# Side-chain swaps in a minibinder against a Nocardia PucR family regulator

The target was a PucR family transcriptional regulator from Nocardia, or possibly one domain of it: MSTIDEHPIAPSDSAINDYLGLALLSDAKINLRVARLFNLPVAETFIVLALSLDCSHTRPTTLSELQCRRIRDFLAMRFARPIPVLLTSGWGTVLIPVTALTTDRLGDFVSDLTAAVDLPVTSVAVESAVQGIPGAARTARELLDVAIRLRKAPRLYRLDDLALEHQLTRPGPGRDQLVSLLAPLDASPDLRRTLFALVNHQFDRRNAARRLHVHPNTIGNRLAQILELTGLPPTSDSQWRLHAAVVARRFVGGVGLPADSTPGAVVFPSE

The starting binder had 81 residues: MKKLSDKEAIKKAKELLEKFKKAKTFKEKVKYFDELYFFLDYNGFSSFVIFAALGMKPNVLSKEEKKKNKEVIEALKEALK

This is the structural model for those sequences.
């Protein structure tokens, strides 16, 4: 039996991408050991790309084996080197060295990936050196979850695209207070729908009225009732508070990414 | 190809790991990693024993799989020193 010693192993037939993905997304001490073991420079910068496929018109929201294969094949065809990847139920993480893909080309890359998987892709990119990859992946997942729960358009996001929404949706007493601000509207579906329409249209009464098929005076009357029920004065500061409360409430009520996908609690695939 | 005993397979796995450690280029690292990975799989070991040897704690192995794989994990940990 002969072997071809210098024949490169095709990435689609190799476990290396999955192995490196699991290893580099692990604890920082382990990912440094793996980087040294594979002769990866520990200072090498990676684009940590979290992604989700929009399967809303096709069930379910989990990544199918076909979609995972398409992602892996796309990576193998696009890059001359192994690209670490971890594909879990509902979303995936890809680790792209900046020497293989510059940040200014990332938008085109996501467009090409979207075409290859033939589904809308929502993605978030965070850059990090090897030691910081687990933290960057956690941040990217948090931002991806925000984009999904708020039903943002499927596209590439970065921290500066979602920083406000991310901050407003972090667990804690601030988020709890924002969510509770809207509780008086629970018995008033028309007021709640009116508030959401106002927020979606940046408090433009004419556009909100058009969306709801009512006269703009009705929107004005309903906003006054919203302010009275929530205990807010009729000031511009109150509109921004209502906007923040809507973001927090939509996030809490939204369906997001599975909770078990953090690198610190990595569950290895079945063999 | 003939199936090896567990002791023979562990000895060979350590040899493949040493080739992997000594490889200088990323291309060679990938080559010897793939040899080790598929060798372990062919001989009935979990593909994740290399992760465990590096200190990762996989939760996917059954009690029986953990017992079988314990010897190879310890052997690979020793070889990684």
């Amino acid at each position: 039996m002969s072997t071809i010693d210098e024949h490169p192993i095709a990435p689609s037939d190799s476990a290396i991408n999955d192995y490196l993905g699991l290893a580099l997304l692990s604890d920082a001490k382990i990912n440094l050991r793996v980087a040294r073991l594979f002769n990866l420079p520990v200072a090498e910068t990676f684009i940590v790309l979290a992604l989700s496929l929009d399967c809303s018109h096709t069930r379910p929201t989990t990544l199918s084996e076909l979609q995972c294969r398409r992602i892996r094949d796309f990576l193998a065809m696009r890059f001359a080197r192994p690209i670490p990847v971890l594909l879990t139920s509902g979303w995936g993480t890809v680790l792209i060295p900046v020497t293989a893909l510059t940040t200014d080309r990332l938008g085109d890359f996501v467009s090409d990936l979207t075409a290859a998987v033939d589904l809308p892709v929502t993605s978030v990119a965070v850059e990090s050196a090897v030691q910081g990859i687990p933290g960057a992946a956690r941040t990217a997942r948090e931002l991806l979850d925000v984009a999904i729960r708020l039903r943002k358009a499927p596209r590439l996001y970065r921290l500066d695209d979602l920083a406000l929404e991310h901050q407003l949706t972090r667990p804690g007493p601030g988020r709890d207070q924002l969510v509770s601000l809207l509780a008086p509207l629970d018995a008033s579906p028309d007021l709640r729908r009116t508030l959401f329409a106002l927020v979606n249209h940046q408090f433009d009464r004419r556009n909100a009225a058009r969306r709801l098929h009512v006269h703009p005076n009705t929107i004005g009357n309903r906003l006054a009732q919203i302010l009275e029920l929530t205990g807010l004065p009729p000031t511009s500061d109150s509109q921004w508070r209502l906007h923040a409360a809507v973001v927090a409430r939509r996030f809490v009520g939204g369906v997001g990414l599975p909770a078990d996908s953090t690198p610190g609690a990595v569950v290895f695939p079945s063999e | 190809m003939k199936k090896l005993s567990d002791k023979e397979a562990i000895k060979k796995a350590k040899e493949l790991l040493e080739k992997f450690k000594k490889a200088k280029t990323f291309k060679e690292k990938v080559k010897y990693f793939d040899e080790l990975y598929f060798f372990l799989d062919y001989n009935g070991f979990s593909s994740f024993v290399i992760f465990a040897a590096l200190g990762m704690k996989p939760n996917v192995l059954s009690k029986e799989e953990k017992k079988k794989n314990k010897e190879v994990i310890e052997a690979l940990k020793e070889a990684l020193k």

The site was a largely nonpolar, helical surface of the target that included Ile16, Tyr19, Leu22, Ala23, Ile30, Leu37 and Phe38, bordered by loops carrying Asn39, Pro82 and Phe268. The binder covered it mainly with its second and third helices and the loop after the third. All structures and outcomes here were computed, not measured, and real binding may differ.

1. The first mutant put leucine in place of Ile50, a residue of the binder's third helix that had no steady contact with the target. When this swap was introduced, the predicted complex was far tighter, and the mutant became the running best. Leu50 lay against target Tyr19 and hydrogen-bonded to it through the backbone. The binder also shifted, bringing its Phe26 to target Leu20 and moving its Leu54 off target Leu37 and onto Tyr19. Leucine branches farther from the backbone than isoleucine, which may have let the helix settle against the tyrosine.

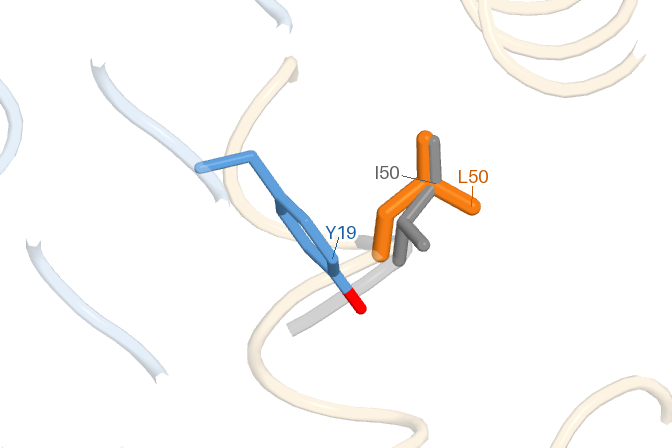
Leucine in place of binder Ile50 beside target Tyr19, with the old side chain gray, the new one orange and the target's residue blue. Throughout, dashed lines are the polar contacts of just the one model drawn; the discussion ignores those that don't recur across predictions.

2. Next came tyrosine in place of Gly55, a binder loop residue that only grazed target Ile30. This swap tended to worsen modelled binding and was dropped. Tyr55 reached target Ala23 and Ile30 and made a backbone hydrogen bond to Arg33. However, the binder moved, and its Leu50 lost packing against target Tyr19, as did its Leu54 against target Arg33 and Val34. The new contacts probably did not repay those losses.

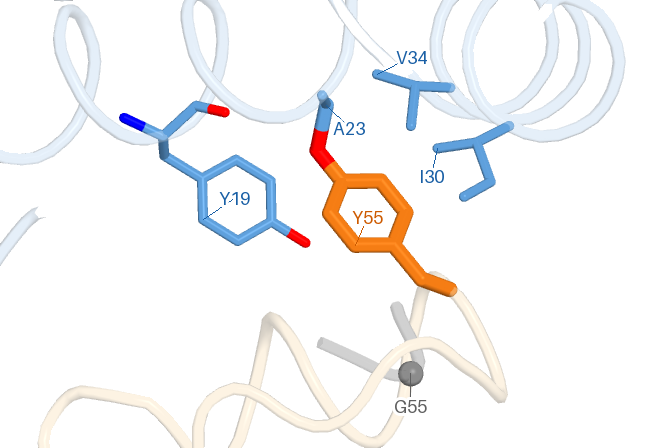
Tyrosine in place of binder Gly55, with target Tyr19, Ala23, Ile30 and Val34.

3. In the same loop, tyrosine took the place of Met56, which rested on target Leu22, Ile30 and Val266. Introducing it lowered the predicted affinity, so methionine stayed. Tyr56 kept Leu22 and Ile30 and hydrogen-bonded to target Ser26, but the binder shifted and its Leu54 left target Val34. A rigid ring may have fitted this surface less well than a flexible chain.

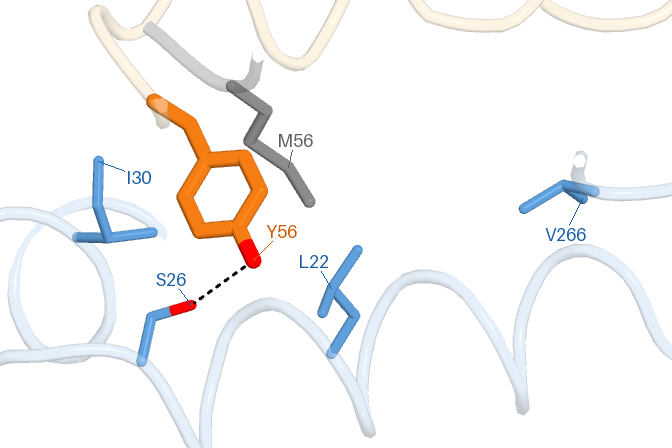
Tyrosine in place of binder Met56, with target Leu22, Ser26, Ile30 and Val266.

4. The binder's second helix received asparagine in place of Asp34, which just brushed target Ile16. This mutant was predicted to bind more tightly than the running best and replaced it. Asn34 made only glancing contact with target Ser12 and Ile16, while a change in seating brought binder Phe38 onto target Pro11. The swap removed a negative charge with little change in shape, so a neutral group may have been easier to accommodate at this edge.

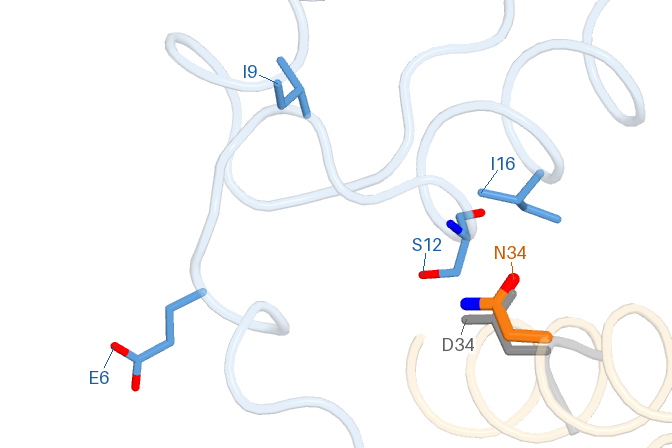
Asparagine in place of binder Asp34, with target Glu6, Ile9, Ser12 and Ile16.

5. Phenylalanine was tried in place of binder Met56, which now touched target Leu22, Ala23 and Ile30. With this swap, the modelled complex was weaker, and the mutant was set aside. Phe56 met target Leu22, Ser26, Ile30 and Val266, and binder Phe48 also reached Val266. In the shifted complex, though, binder Leu50 lost both its packing and its hydrogen bond with target Tyr19, a plausible source of the cost.

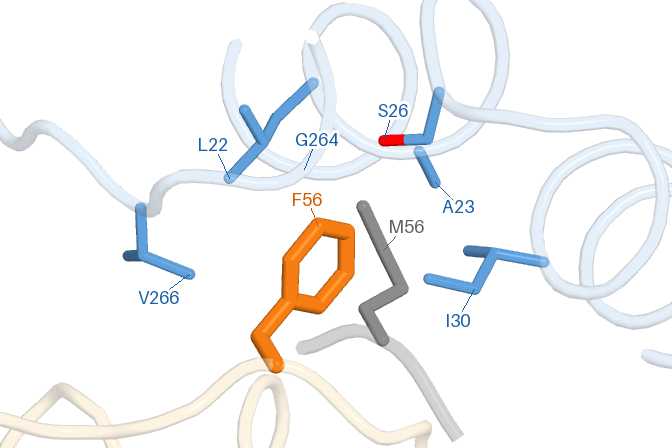
Phenylalanine in place of binder Met56, with target Leu22, Ala23, Ser26, Ile30 and Val266.

6. A double mutant had asparagine in place of binder Lys29 and serine in place of Met56. The lysine, in the second helix, had lain against target Leu37 and Phe38 and hydrogen-bonded to the Leu37 backbone, while the methionine had covered target Leu22, Ala23 and Ile30. The pair greatly worsened predicted binding and was discarded. The binder could not be placed reliably, so no new contacts could be read. Short polar side chains probably could not do the work of the long ones, but the loss could not be assigned to either swap alone.

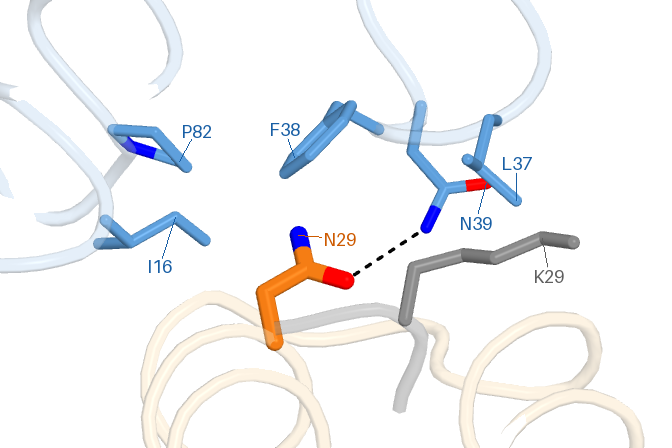
Asparagine in place of binder Lys29, with target Ile16, Leu37, Phe38, Asn39 and Pro82.

7. Another pair put leucine in place of binder Phe38, which touched target Pro11 and Ser12, and tyrosine in place of binder Phe51, which touched target Tyr19 and Leu22. Introducing them raised the computed affinity, and both were carried forward. Leu38 kept only Ser12, whereas Tyr51 kept both partners and added target Phe268. That wider contact may have helped, although the two swaps were not separated.

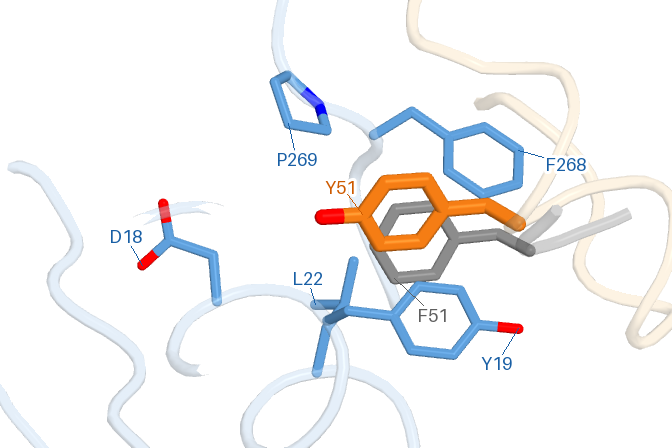
Tyrosine in place of binder Phe51, with target Asp18, Tyr19, Leu22, Phe268 and Pro269.

8. Phenylalanine then went back in place of binder Tyr51, together with serine in place of Ala53. The tyrosine had contacted target Tyr19, Leu22 and Phe268, and the alanine had skimmed target Arg33. This mutant was expected to bind less tightly than the running best and was not kept. Phe51 retained all three partners, and Ser53 had no lasting contact. The contacts explained little here, and either the missing hydroxyl or serine's poorer fit to a helix could have been responsible.

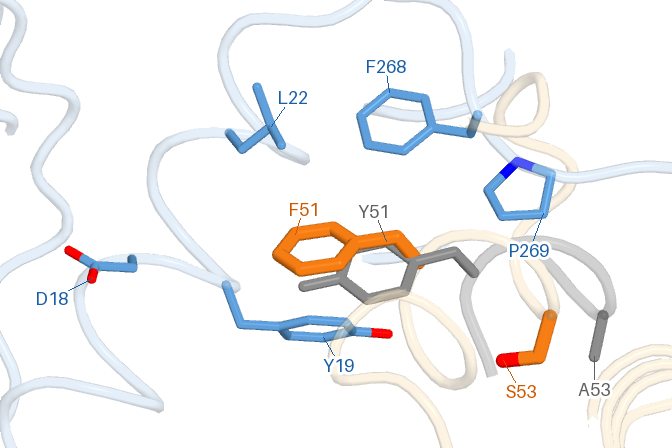
Phenylalanine in place of binder Tyr51 and serine in place of Ala53, with target Asp18, Tyr19, Leu22 and Phe268.

9. A single swap put leucine in place of binder Tyr51, removing the ring that lay against target Tyr19, Leu22 and Phe268. When it was introduced, the predicted complex was weaker, so tyrosine remained. Leu51 exchanged Phe268 for target Ala23. The binder moved, gaining contacts with target Asn39 and Pro11, but its Phe26 came away from target Leu20, Phe38 and Leu40. A ring at position 51 may thus have helped to seat the whole binder.

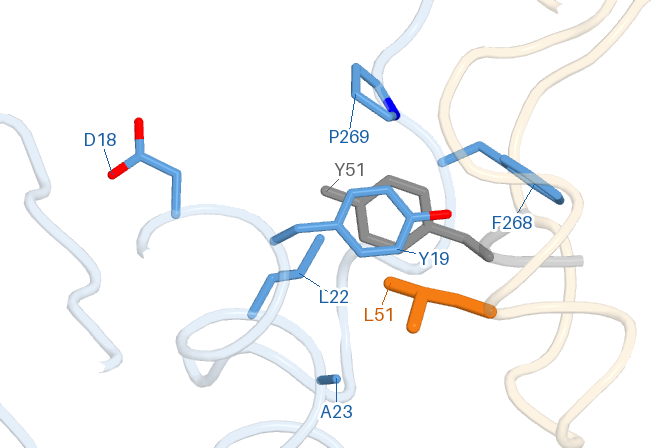
Leucine in place of binder Tyr51, with target Tyr19, Leu22, Ala23 and Phe268.

10. Tyrosine went in place of binder Leu38, which leaned on target Ser12. The swap tended to leave modelled binding alone, and leucine was retained. Tyr38 likewise touched only Ser12, suggesting that this peripheral position had room for a ring but little use for one.

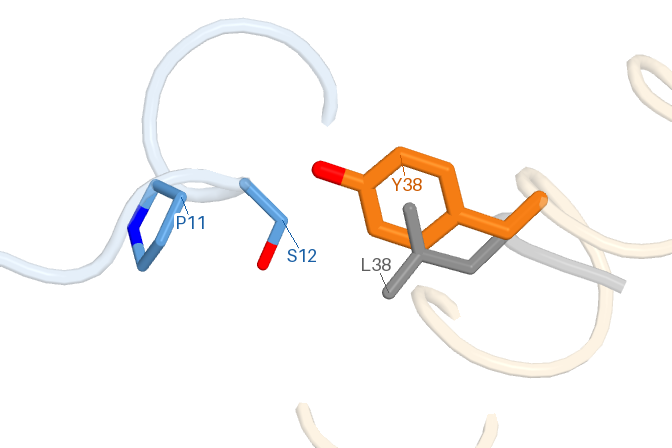
Tyrosine in place of binder Leu38, with target Pro11 and Ser12.

11. Leucine was put in place of Asn59, a binder loop residue in faint contact with target Val266. Introducing it kept the predicted affinity about level, and the running best stood. Leu59 touched Val266 just as lightly, so the added nonpolar surface probably found little to bury itself against.

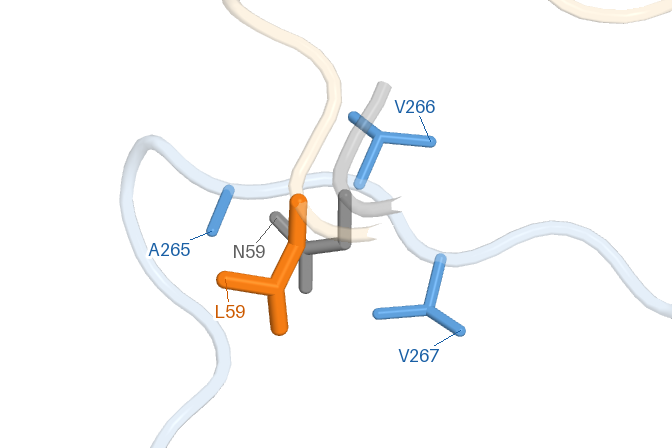
Leucine in place of binder Asn59, with target Ala265, Val266 and Val267.

12. Glycine came in place of Lys24, a binder loop residue with a backbone hydrogen bond to target Asn39. The mutant was computed to bind about as tightly as the running best and was not adopted. Gly24 only grazed Asn39, which suggested that neither the lysine side chain nor that bond contributed much.

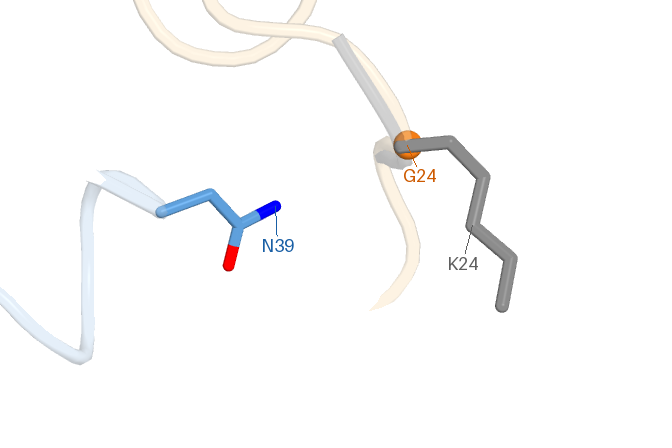
Glycine in place of binder Lys24, with target Asn39.

13. Phenylalanine in place of Met56 was tested again, now in the binder carrying Leu38 and Tyr51, where methionine still covered target Leu22, Ala23 and Ile30. With the swap in this setting, the predicted complex was far weaker, and methionine stayed. Phe56 traded Ala23 for target Ser26 and Phe268, and binder Leu54 lost target Ile30. As with the earlier rings at this position, a neighbouring leucine gave up packing, which pointed to crowding.

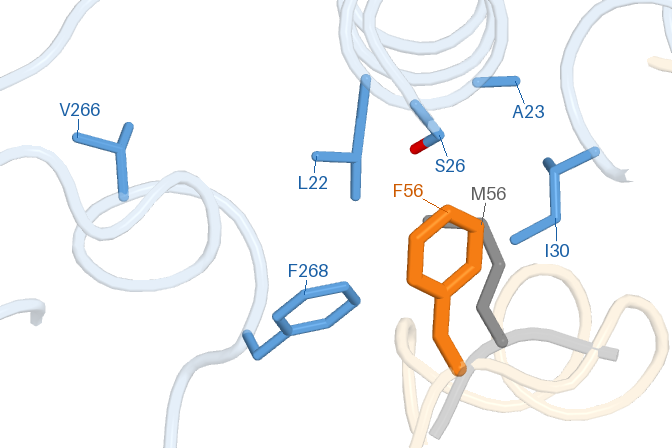
Phenylalanine in place of binder Met56, with target Leu22, Ala23, Ser26, Ile30 and Phe268.

14. Leucine in place of binder Lys24 was combined with phenylalanine in place of Ala52. The lysine had its backbone bond to target Asn39, and the alanine had no steady partner. Together the swaps left predicted binding about the same, and neither was kept. Leu24 preserved the bond, Phe52 found no stable contact, and binder Met56 picked up target Tyr19. Both new side chains probably lay outside the core of the interface.

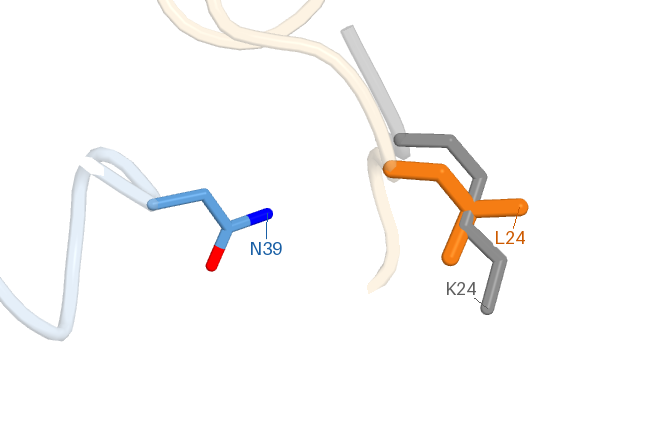
Leucine in place of binder Lys24, with target Asn39.

15. Lysine was put in place of binder Leu50, which rested on target Tyr19 and hydrogen-bonded to it through the backbone. Introducing it sharply lowered the predicted affinity, and leucine was kept. Lys50 made no steady contact, and as the binder shifted, its Tyr51 left target Leu22 and its Leu54 lost packing against target Ile30 and Arg33. A charged group was probably hard to bury here, and shape seemed to matter too, since isoleucine had also failed to engage Tyr19.

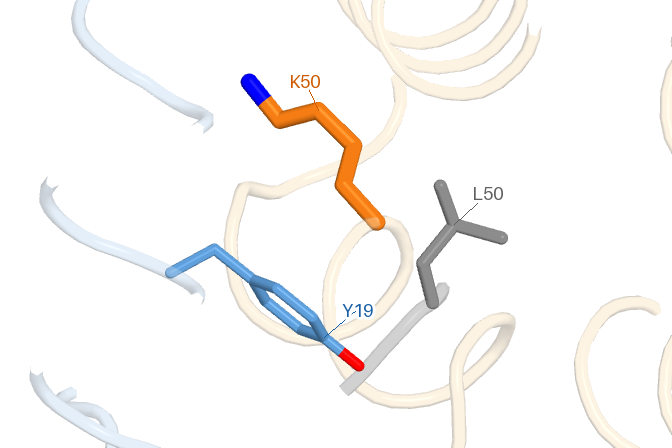
Lysine in place of binder Leu50, with target Tyr19.

The best design overall was mutant 7, which differed from the start by Asn34, Leu38, Leu50 and Tyr51. It was predicted to bind far better than the starting binder, with a confidently modelled interface.

Its sequence was: MKKLSDKEAIKKAKELLEKFKKAKTFKEKVKYFNELYLFLDYNGFSSFVLYAALGMKPNVLSKEEKKKNKEVIEALKEALK

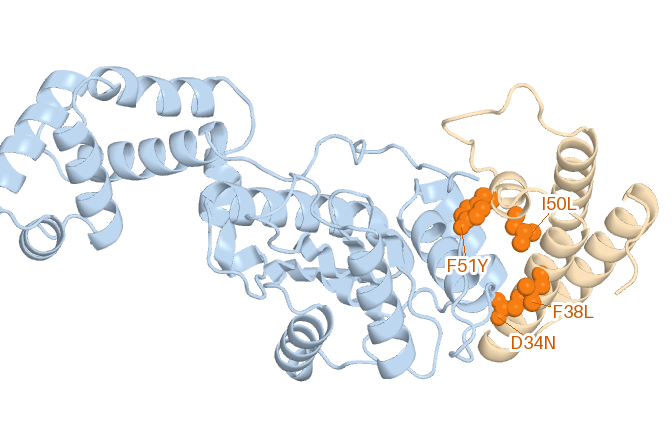
The whole final complex, with the target pale blue, the binder pale orange and the side chains that differ from the start as orange spheres.

Against this target, the predictions favored a closely fitted nonpolar cluster on the binder's third helix and following loop. This meant leucine at 50 against target Tyr19, an aromatic ring at 51 (tyrosine in the best design) spanning target Tyr19, Leu22 and Phe268, and flexible methionine at 56 over target Leu22, Ala23 and Ile30. They also preferred neutral asparagine to aspartate at binder position 34. Binder Phe26, Phe33 and Leu54 made broad contacts but were never swapped, and Lys29, which reached the backbone of target Leu37, was changed only in a pair. Binder positions 24, 38, 52 and 59 tolerated the swaps tried. The predictions disfavored lysine at 50, leucine at 51, bulky rings at 55 or 56, and short polar residues at 29 and 56 together. New contacts tended not to pay when they disturbed the packing of binder Leu50 or Leu54 on target Tyr19, Ile30 and Val34.